Substitutions in a nanobody against a DUF6915 domain-containing protein

The target is a DUF6915 domain-containing protein: MNPYHHALSSAQKFGGIVDDYLPIHQWFDESKAFFPDFRHRALRHHAEGIFLCERLFGATITNSDDREISTRFIGEQHVKEDLGRIPTVQDWLSCLAPERWMLTAGGARENKKSTDRDKDRSVGPVSSSLLQGYKHDNTSG

The starting nanobody, numbered sequentially along its chain, is: QLQLVESGGGLVQAGGSMRLSCAASRNIRYDNMGWHRQAPGKQRELVAKIRFSVTPYADSVKGRFTISRDNTKNTVYLQMNSLKVEDTAVYYCAAFENWANREYWGQGTQVTVSS

The two are predicted to dock like this:
């Protein structure tokens, strides 16, 4: 669903005109600049994205009928129209396989010549069998 | 950071027209933008605001002033028609950024309406 159709739906639901809502719906879909397929929605189409929308646009907007409309309700409408539900970021991320760089603080400090006594307690390299399991699951079978 | 620079002010005869411009240093698509004015010895007052398609005006300027925005130029305009001596003031461009809860102001431009 494109931002114009979302904005038309907002105008039908809350009153006012399409242009009252279009910038909010465009904001949700700006992530298309990074991913040309459905995956772009992982960036903003979730409960946390709706809270970011509210922070960016404020708790309400005033429409052309001089009514205050909750930006949260507009955001919920957008996400529900695209996905049929409002997932969390955690829901989107539940399909990620961890990679070594995701598990280390900073990622830059790991040379062995450092005599860091806590090296054994740090998040160590993920075992190759663990990584192989994820890759095997990702390639089916 | 947001910097605002007003231009277009000057001397105009009563009944005349003038257009003010406010150039922003970044994209202002999501910001609340507006024009305020301050006459000598008075407090600064709101003249017009623009957010998306909604443009409220102060009662004293309704029907005479029009606020508009060109997001491709990061610029807000105030078209002032049927100017009166009472419109004489320093006009300030303002922005409010909801995310940071911050106000930004330009340096102002003088508008003088002579009778």
């Amino acid at each position: 669903m494109n931002p114009y159709h979302h904005a038309l739906s907002s105008a039908q639901k809350f009153g006012g005109i399409v242009d009252d809502y279009l910038p909010i719906h465009q904001w949700f879909d700006e992530s298309k600049a990074f991913f040309p397929d459905f995956r772009h929605r992982a960036l903003r189409h979730h409960a946390e994205g709706i809270f970011l929308c509210e922070r960016l646009f404020g708790a309400t907007i005033t429409n052309s009928d001089d009514r205050e409309i909750s930006t949260r309700f507009i955001g919920e409408q957008h996400v529900k129209e695209d996905l049929g539900r409002i997932p969390t970021v955690q829901d989107w991320l539940s399909c990620l396989a961890p990679e070594r760089w995701m598990l280390t603080a900073g990622g830059a400090r790991e040379n062995k010549k450092s005599t860091d006594r806590d090296k054994d307690r740090s998040v160590g390299p993920v075992s190759s069998s663990l990584l192989q399991g994820y890759k095997h699951d990702n390639t089916s079978g | 950071q947001l910097q605002l620079v007003e231009s277009g002010g000057g001397l105009v005869q009563a009944g005349g027209s003038m257009r003010l411009s406010c150039a922003a240093s970044r994209n202002i698509r999501y910001d609340n933008m507006g024009w305020h004015r301050q006459a000598p010895g008075k407090q600064r007052e709101l003249v017009a605001k623009i957010r998306f398609s909604v443009t409220p005006y102060a009662d004293s300027v309704k029907g005479r002033f029009t606020i508009s925005r060109d997001n491709t130029k990061n610029t807000v305009y105030l078209q002032m028609n049927s100017l009166k001596v009472e419109d004489t003031a320093v006009y300030y461009c303002a922005a409010f950024e909801n995310w940071a809860n911050r106000e930004y102001w330009g340096q102002g431009t003088q508008v003088t309406v002579s009778s």

All structures and effects described here come from computation, and none has been measured in an experiment.

1. What happens when Arg51His and Ser53Thr are made together in the nanobody's CDR2? Arg51 lies against target Phe57 and hydrogen-bonds to its backbone, while Ser53 touches target Asp19 and hydrogen-bonds to Asp20. Predicted binding is greatly reduced, so the starting sequence remains the working design. The mutant cannot be placed reliably on the target. Histidine may be too short to reach the backbone as arginine does, but either substitution could be responsible.

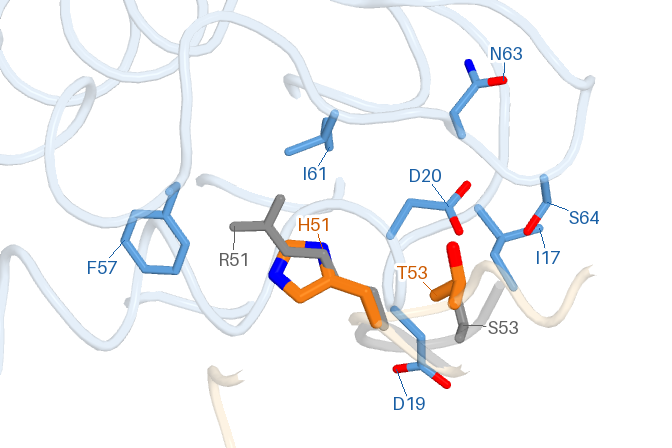
Arg51His and Ser53Thr are laid onto the working design's pose near target Asp19, Asp20 and Phe57, with old side chains gray, new ones orange and target residues blue. These views use one predicted model apiece and draw its polar contacts as dashes; a bond that most other predictions lack is treated as absent in the text.

2. How does Arg29Gly in CDR1 fare alongside Asn98Tyr in CDR3? Arg29 forms a salt bridge with target Glu30, and Asn98 rests against target Phe57. Computed binding goes down sharply, and neither substitution is kept. No dependable pose emerges. The lost charge pair, a more flexible loop or crowding by the tyrosine ring could each contribute.

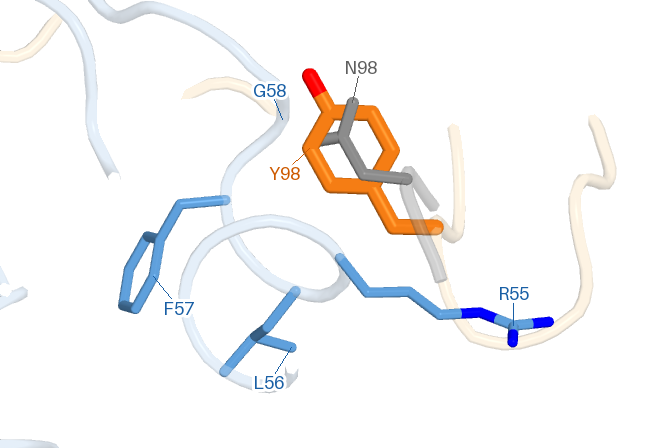
Asn98Tyr is overlaid on the working design's pose beside target Arg55, Leu56, Phe57 and Gly58.

3. What does Tyr30Ala do? In CDR1, Tyr30 nestles against target Trp27, Leu56 and Phe57 and hydrogen-bonds to the target's Glu30. The predicted effect is strongly negative, and the tyrosine stays. The mutant's contacts are uncertain, but a methyl group presumably cannot cover this hydrophobic patch, and it offers no hydrogen bond.

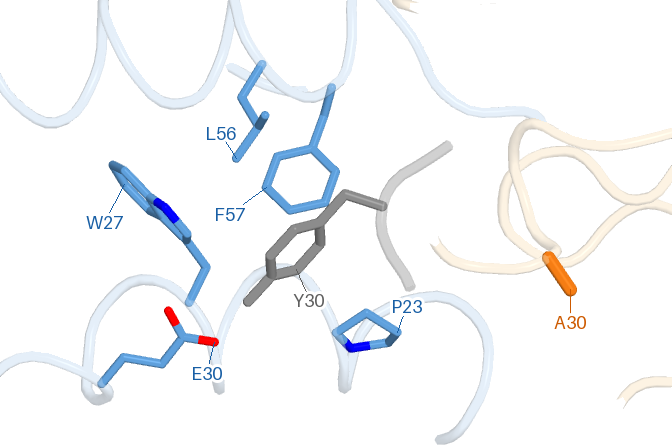
Tyr30Ala is shown on the working design's pose with target Trp27, Glu30, Leu56 and Phe57.

4. What follows from Arg29Ala alone, at the CDR1 position that pairs with target Glu30? Predicted affinity is lower, so the working design is unchanged. The model gives no trustworthy placement for this mutant. Giving up the salt bridge with nothing in return is a plausible cost, although that does not make the bridge indispensable.

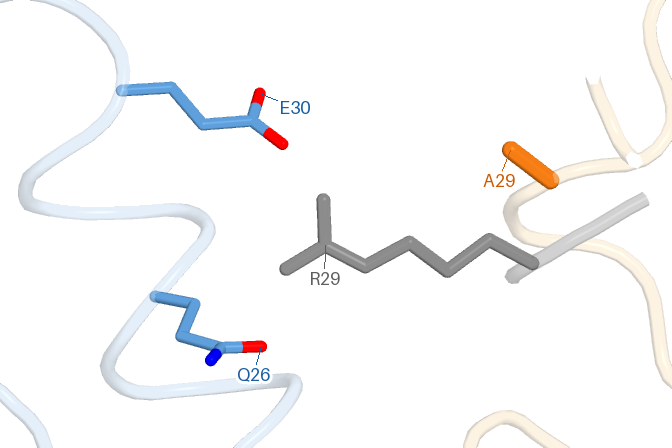
Arg29Ala appears with target Gln26 and Glu30.

5. How does Ser53His compare with the working design? This CDR2 serine sits against target Asp19 and shares a hydrogen bond with Asp20. The mutant is inferior by the score and is set aside. Its position on the target is unresolved. Histidine can also form hydrogen bonds, but its ring probably fits less easily beside the two aspartates than a small hydroxyl does.

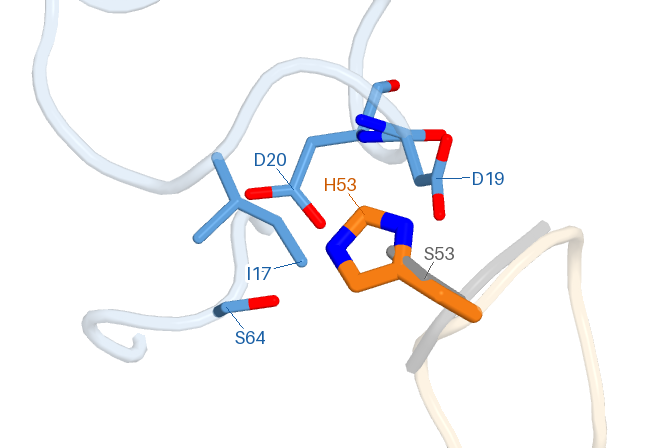
Ser53His is superimposed on the working design's pose near target Ile17, Asp19, Asp20 and Ser64.

6. What is the effect of Trp99Phe in CDR3, where the tryptophan lies across target Leu52, Arg55 and Leu56? Computed binding goes down, and Trp99 is retained. The new contacts cannot be assigned with confidence. Phenylalanine is still aromatic, so the likely shortfall is size, since a single ring covers less of this helix surface than the fused rings of tryptophan.

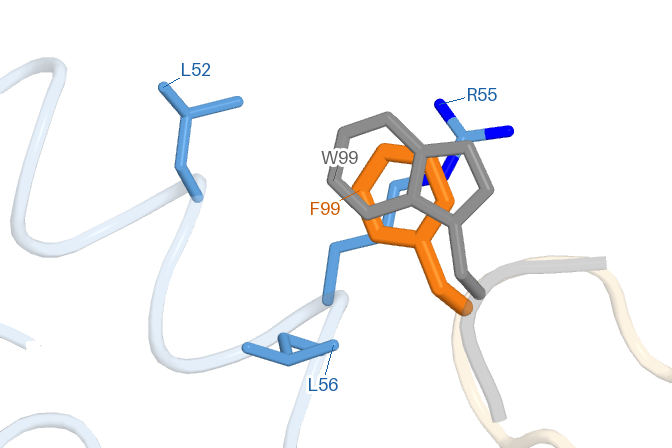
Trp99Phe is laid onto the working design's pose next to target Leu52, Arg55 and Leu56.

7. Which way does Tyr30Val move the prediction? It puts a branched aliphatic side chain where the CDR1 tyrosine meets target Trp27, Glu30, Leu56 and Phe57. Predicted affinity is much lower, and the substitution is dropped. No convincing complex is modelled. Valine is hydrophobic, but it probably lacks the reach to fill the ring's place and has no polar group for the glutamate.

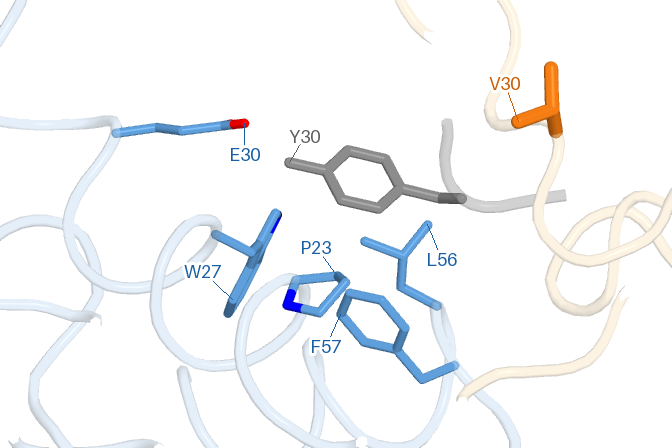
Tyr30Val is overlaid on the working design's pose among target Trp27, Glu30, Leu56 and Phe57.

8. What comes of combining Tyr30Ile with Val54Tyr? Tyr30 occupies the patch around target Trp27, and Val54 in CDR2 touches target Asn63. The predicted effect is negative and large, so neither change goes forward. The mutant's binding geometry is unclear. Given the other results at position 30, losing that tyrosine could account for the drop, which leaves the effect of Val54Tyr unknown.

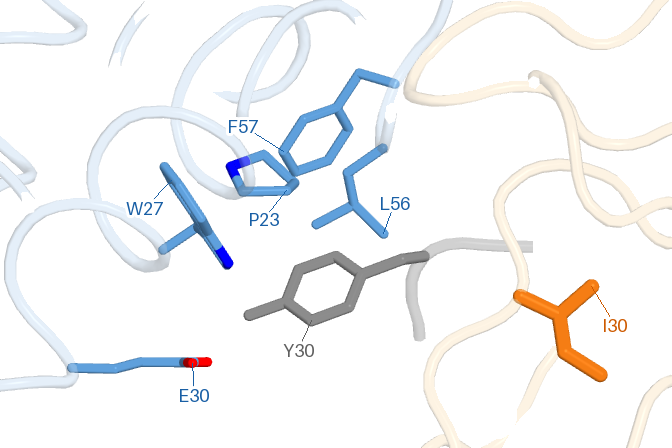
Tyr30Ile is drawn on the working design's pose with target Pro23, Trp27, Glu30, Leu56 and Phe57.

9. How does Tyr30Leu perform? Leucine is a sizeable nonpolar replacement for the ring that contacts target Trp27, Leu56 and Phe57 and bonds to Glu30. Predicted binding is greatly reduced, and Tyr30 again stays. The mutant has no reliable pose to inspect. With alanine, valine and leucine each faring poorly, the site seems to need a flat aromatic face, the hydrogen bond, or both.

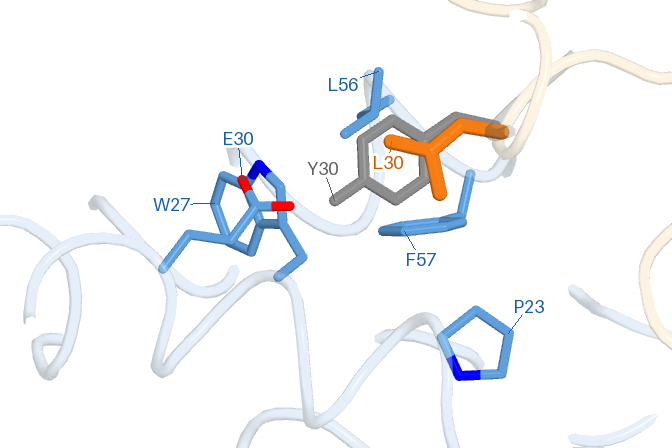
Tyr30Leu is set onto the working design's pose beside target Trp27, Glu30, Leu56 and Phe57.

10. What do Arg51Ile and Asn98Tyr do as a pair? Arg51 in CDR2 and Asn98 in CDR3 both touch target Phe57, and the arginine also bonds to its backbone. This mutant is far inferior by the score and is discarded. Its placement is uncertain. An isoleucine side chain cannot supply the hydrogen bond, and tyrosine may be too bulky at position 98, but the two effects cannot be separated.

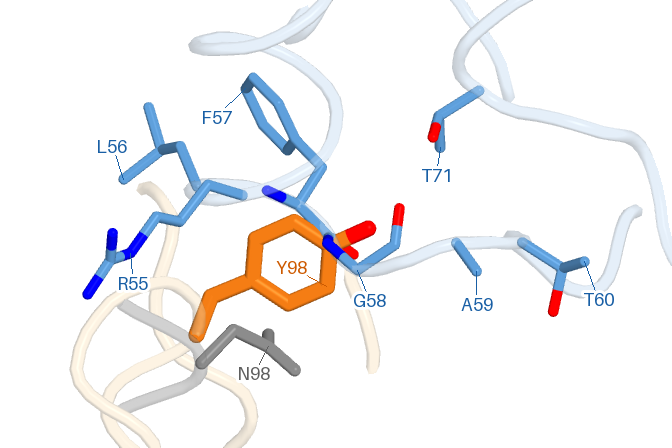
Asn98Tyr is laid onto the working design's pose near target Arg55, Leu56, Phe57, Gly58 and Thr60.

11. What happens with Arg51Val by itself, replacing the CDR2 arginine that leans on target Phe57 and bonds to its backbone? Computed binding goes down steeply, so the arginine is kept. The model does not settle on a pose. A long side chain ending in hydrogen-bond donors appears to matter here, which would also fit the paired mutants containing histidine or isoleucine at this position.

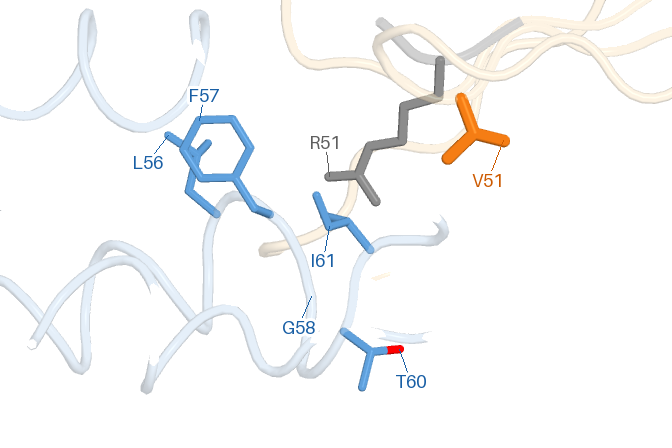
Arg51Val is shown on the working design's pose with target Leu56, Phe57, Gly58, Thr60 and Ile61.

12. Where does Tyr30Ile plus Ser53His stand? Tyr30 contacts target Trp27, Glu30, Leu56 and Phe57, while Ser53 engages target Asp19 and Asp20. Predicted affinity is far lower, and the working design stays as it is. No new contacts can be read reliably. The drop is larger than with Ser53His alone, suggesting an added cost from removing the tyrosine.

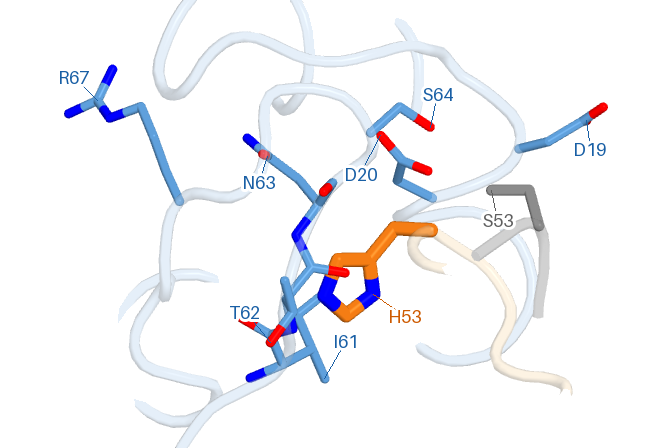
Ser53His is overlaid on the working design's pose near target Asp19, Asp20, Asn63 and Ser64.

13. What results from Arg51Leu together with Asn98Trp? Both original residues lie against target Phe57, with Arg51 adding its bond to the backbone. The predicted effect is strongly negative, and the pair is left behind. The complex is too uncertain to interpret. Losing the arginine may be enough to explain the result, so the large tryptophan at position 98 cannot be judged separately.

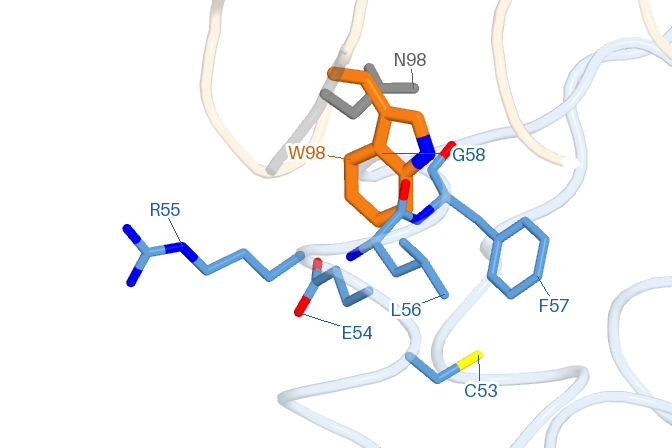
Asn98Trp is superimposed on the working design's pose beside target Arg55, Leu56, Phe57 and Gly58.

14. What does Pro56Lys do in CDR2, where the proline has no lasting contact with the target? Predicted binding is improved, and this mutant becomes the working design. The nanobody shifts on the target, and Lys56 forms a salt bridge with target Asp66. The long, positively charged side chain probably helps by reaching that carboxylate, though freeing the backbone from proline's constraint may also play a part.

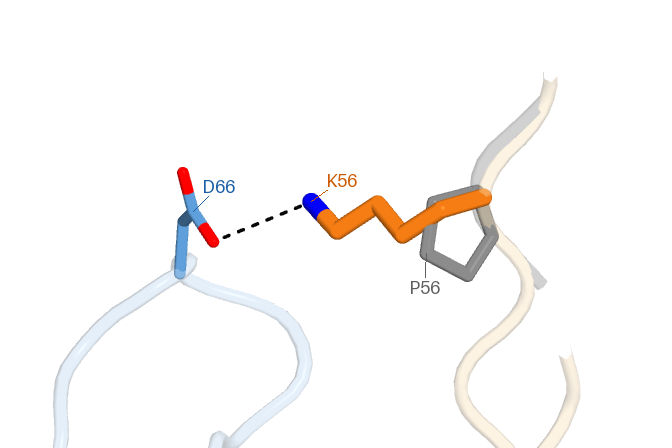
Pro56Lys is shown with target Asp66, with the previous binder laid onto the new pose.

15. How does the new working design respond to Phe52Gly and Phe96Glu? Phe52 in CDR2 presses against target Pro23 and Phe57, and Phe96 in CDR3 against target Leu130. Computed binding goes down a long way, so both phenylalanines stay. No credible arrangement is found for the mutant. Removing two rings and putting a charge beside a leucine would be expected to weaken hydrophobic packing, but each substitution's share is unknown.

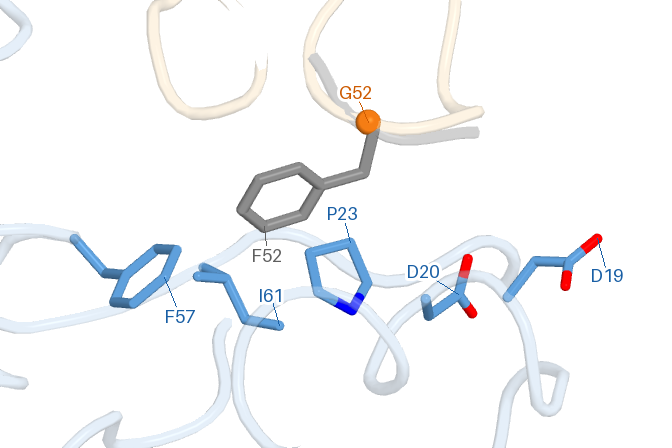
Phe52Gly is drawn on the working design's pose near target Pro23, Phe57 and Ile61.

16. What is the outcome of Arg29Gly with Ala100Phe? Arg29 in CDR1 makes the salt bridge to target Glu30, whereas Ala100 in CDR3 has no consistent target partner. Predicted affinity is higher, and both substitutions join Lys56 in the working design. Gly29 makes no stable contact, and Phe100 only grazes target Arg55, so their own contacts do not explain the gain. The pose moves, however, bringing the nanobody's Phe52 against target Ile24. Better seating may outweigh the lost salt bridge, but neither substitution can be credited alone.

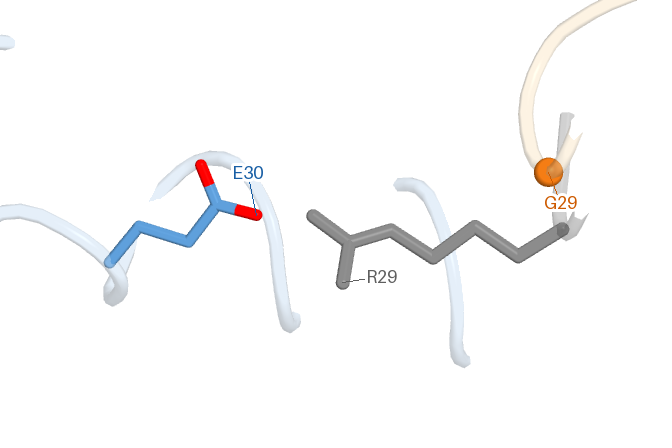
Arg29Gly appears with target Glu30.

17. What does Asn32Val change, at a CDR1 position with no regular contact to the target? The mutant is superior by the score and becomes the working design. Val32 now rests against target Leu130, and the pose adjusts again. The nanobody's framework residue His36 gains a hydrogen bond to target Ser129 and contact with Leu130, while its CDR2 residue Lys49 bonds to the backbone of that leucine. Exchanging a polar amide for a compact nonpolar group likely gives Leu130 a more suitable surface to settle on.

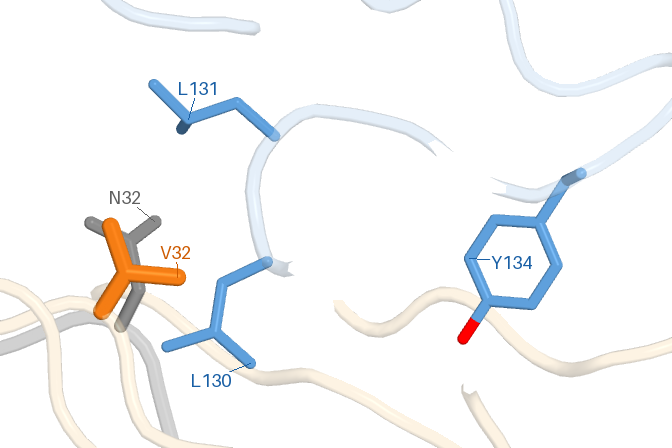
Asn32Val is shown with target Leu130, Leu131 and Tyr134.

The best design overall is mutant 17, which carries Arg29Gly, Asn32Val, Pro56Lys and Ala100Phe. Its predicted binding is greatly improved over the start, and its interface is modelled with confidence.

Its sequence is: QLQLVESGGGLVQAGGSMRLSCAASRNIGYDVMGWHRQAPGKQRELVAKIRFSVTKYADSVKGRFTISRDNTKNTVYLQMNSLKVEDTAVYYCAAFENWFNREYWGQGTQVTVSS

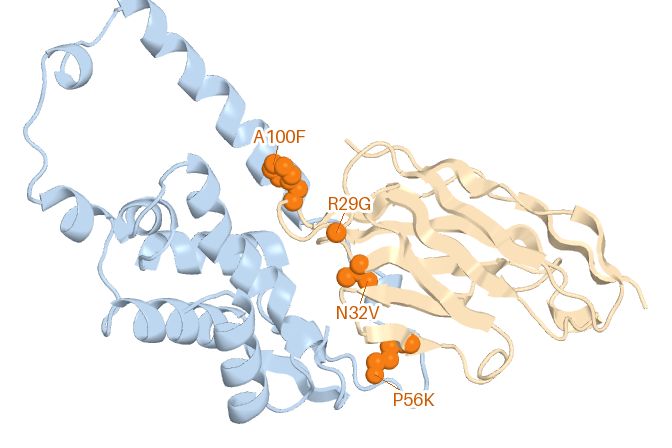
The whole final complex is shown with the target pale blue, the binder pale orange and the side chains that differ from the start as orange spheres.

The predictions favor a binder that surrounds target Leu56 and Phe57 with large side chains. Single substitutions give the strongest support to the nanobody's Tyr30, which combines aromatic packing with a hydrogen bond to target Glu30, and to Arg51, which reaches the backbone of target Phe57. They also favor the broad ring system of Trp99 against the target's Leu52, Arg55 and Leu56, and a small hydrogen-bonding residue, Ser53, beside target Asp19 and Asp20. The nanobody's Phe52 and Phe96 add hydrophobic contacts, although they are tested only together.

Beyond that core, the predictions favor a positive charge at binder position 56, opposite target Asp66, and a compact nonpolar residue at position 32, against target Leu130. In the final model, the nanobody's His36, Lys49, Ala94 and Phe96 also gather around that leucine, and Lys49 pairs with target Asp137. Gly29 and Phe100 are supported only as a pair.

The changes to avoid, by these predictions, are aliphatic replacements for Tyr30, shorter side chains in place of Arg51, histidine at position 53, a smaller ring at 99, alanine alone at 29, and the joint loss of Phe52 and Phe96. Large aromatics at position 98 also call for caution, though they appear only alongside other substitutions that could explain the lower predicted binding.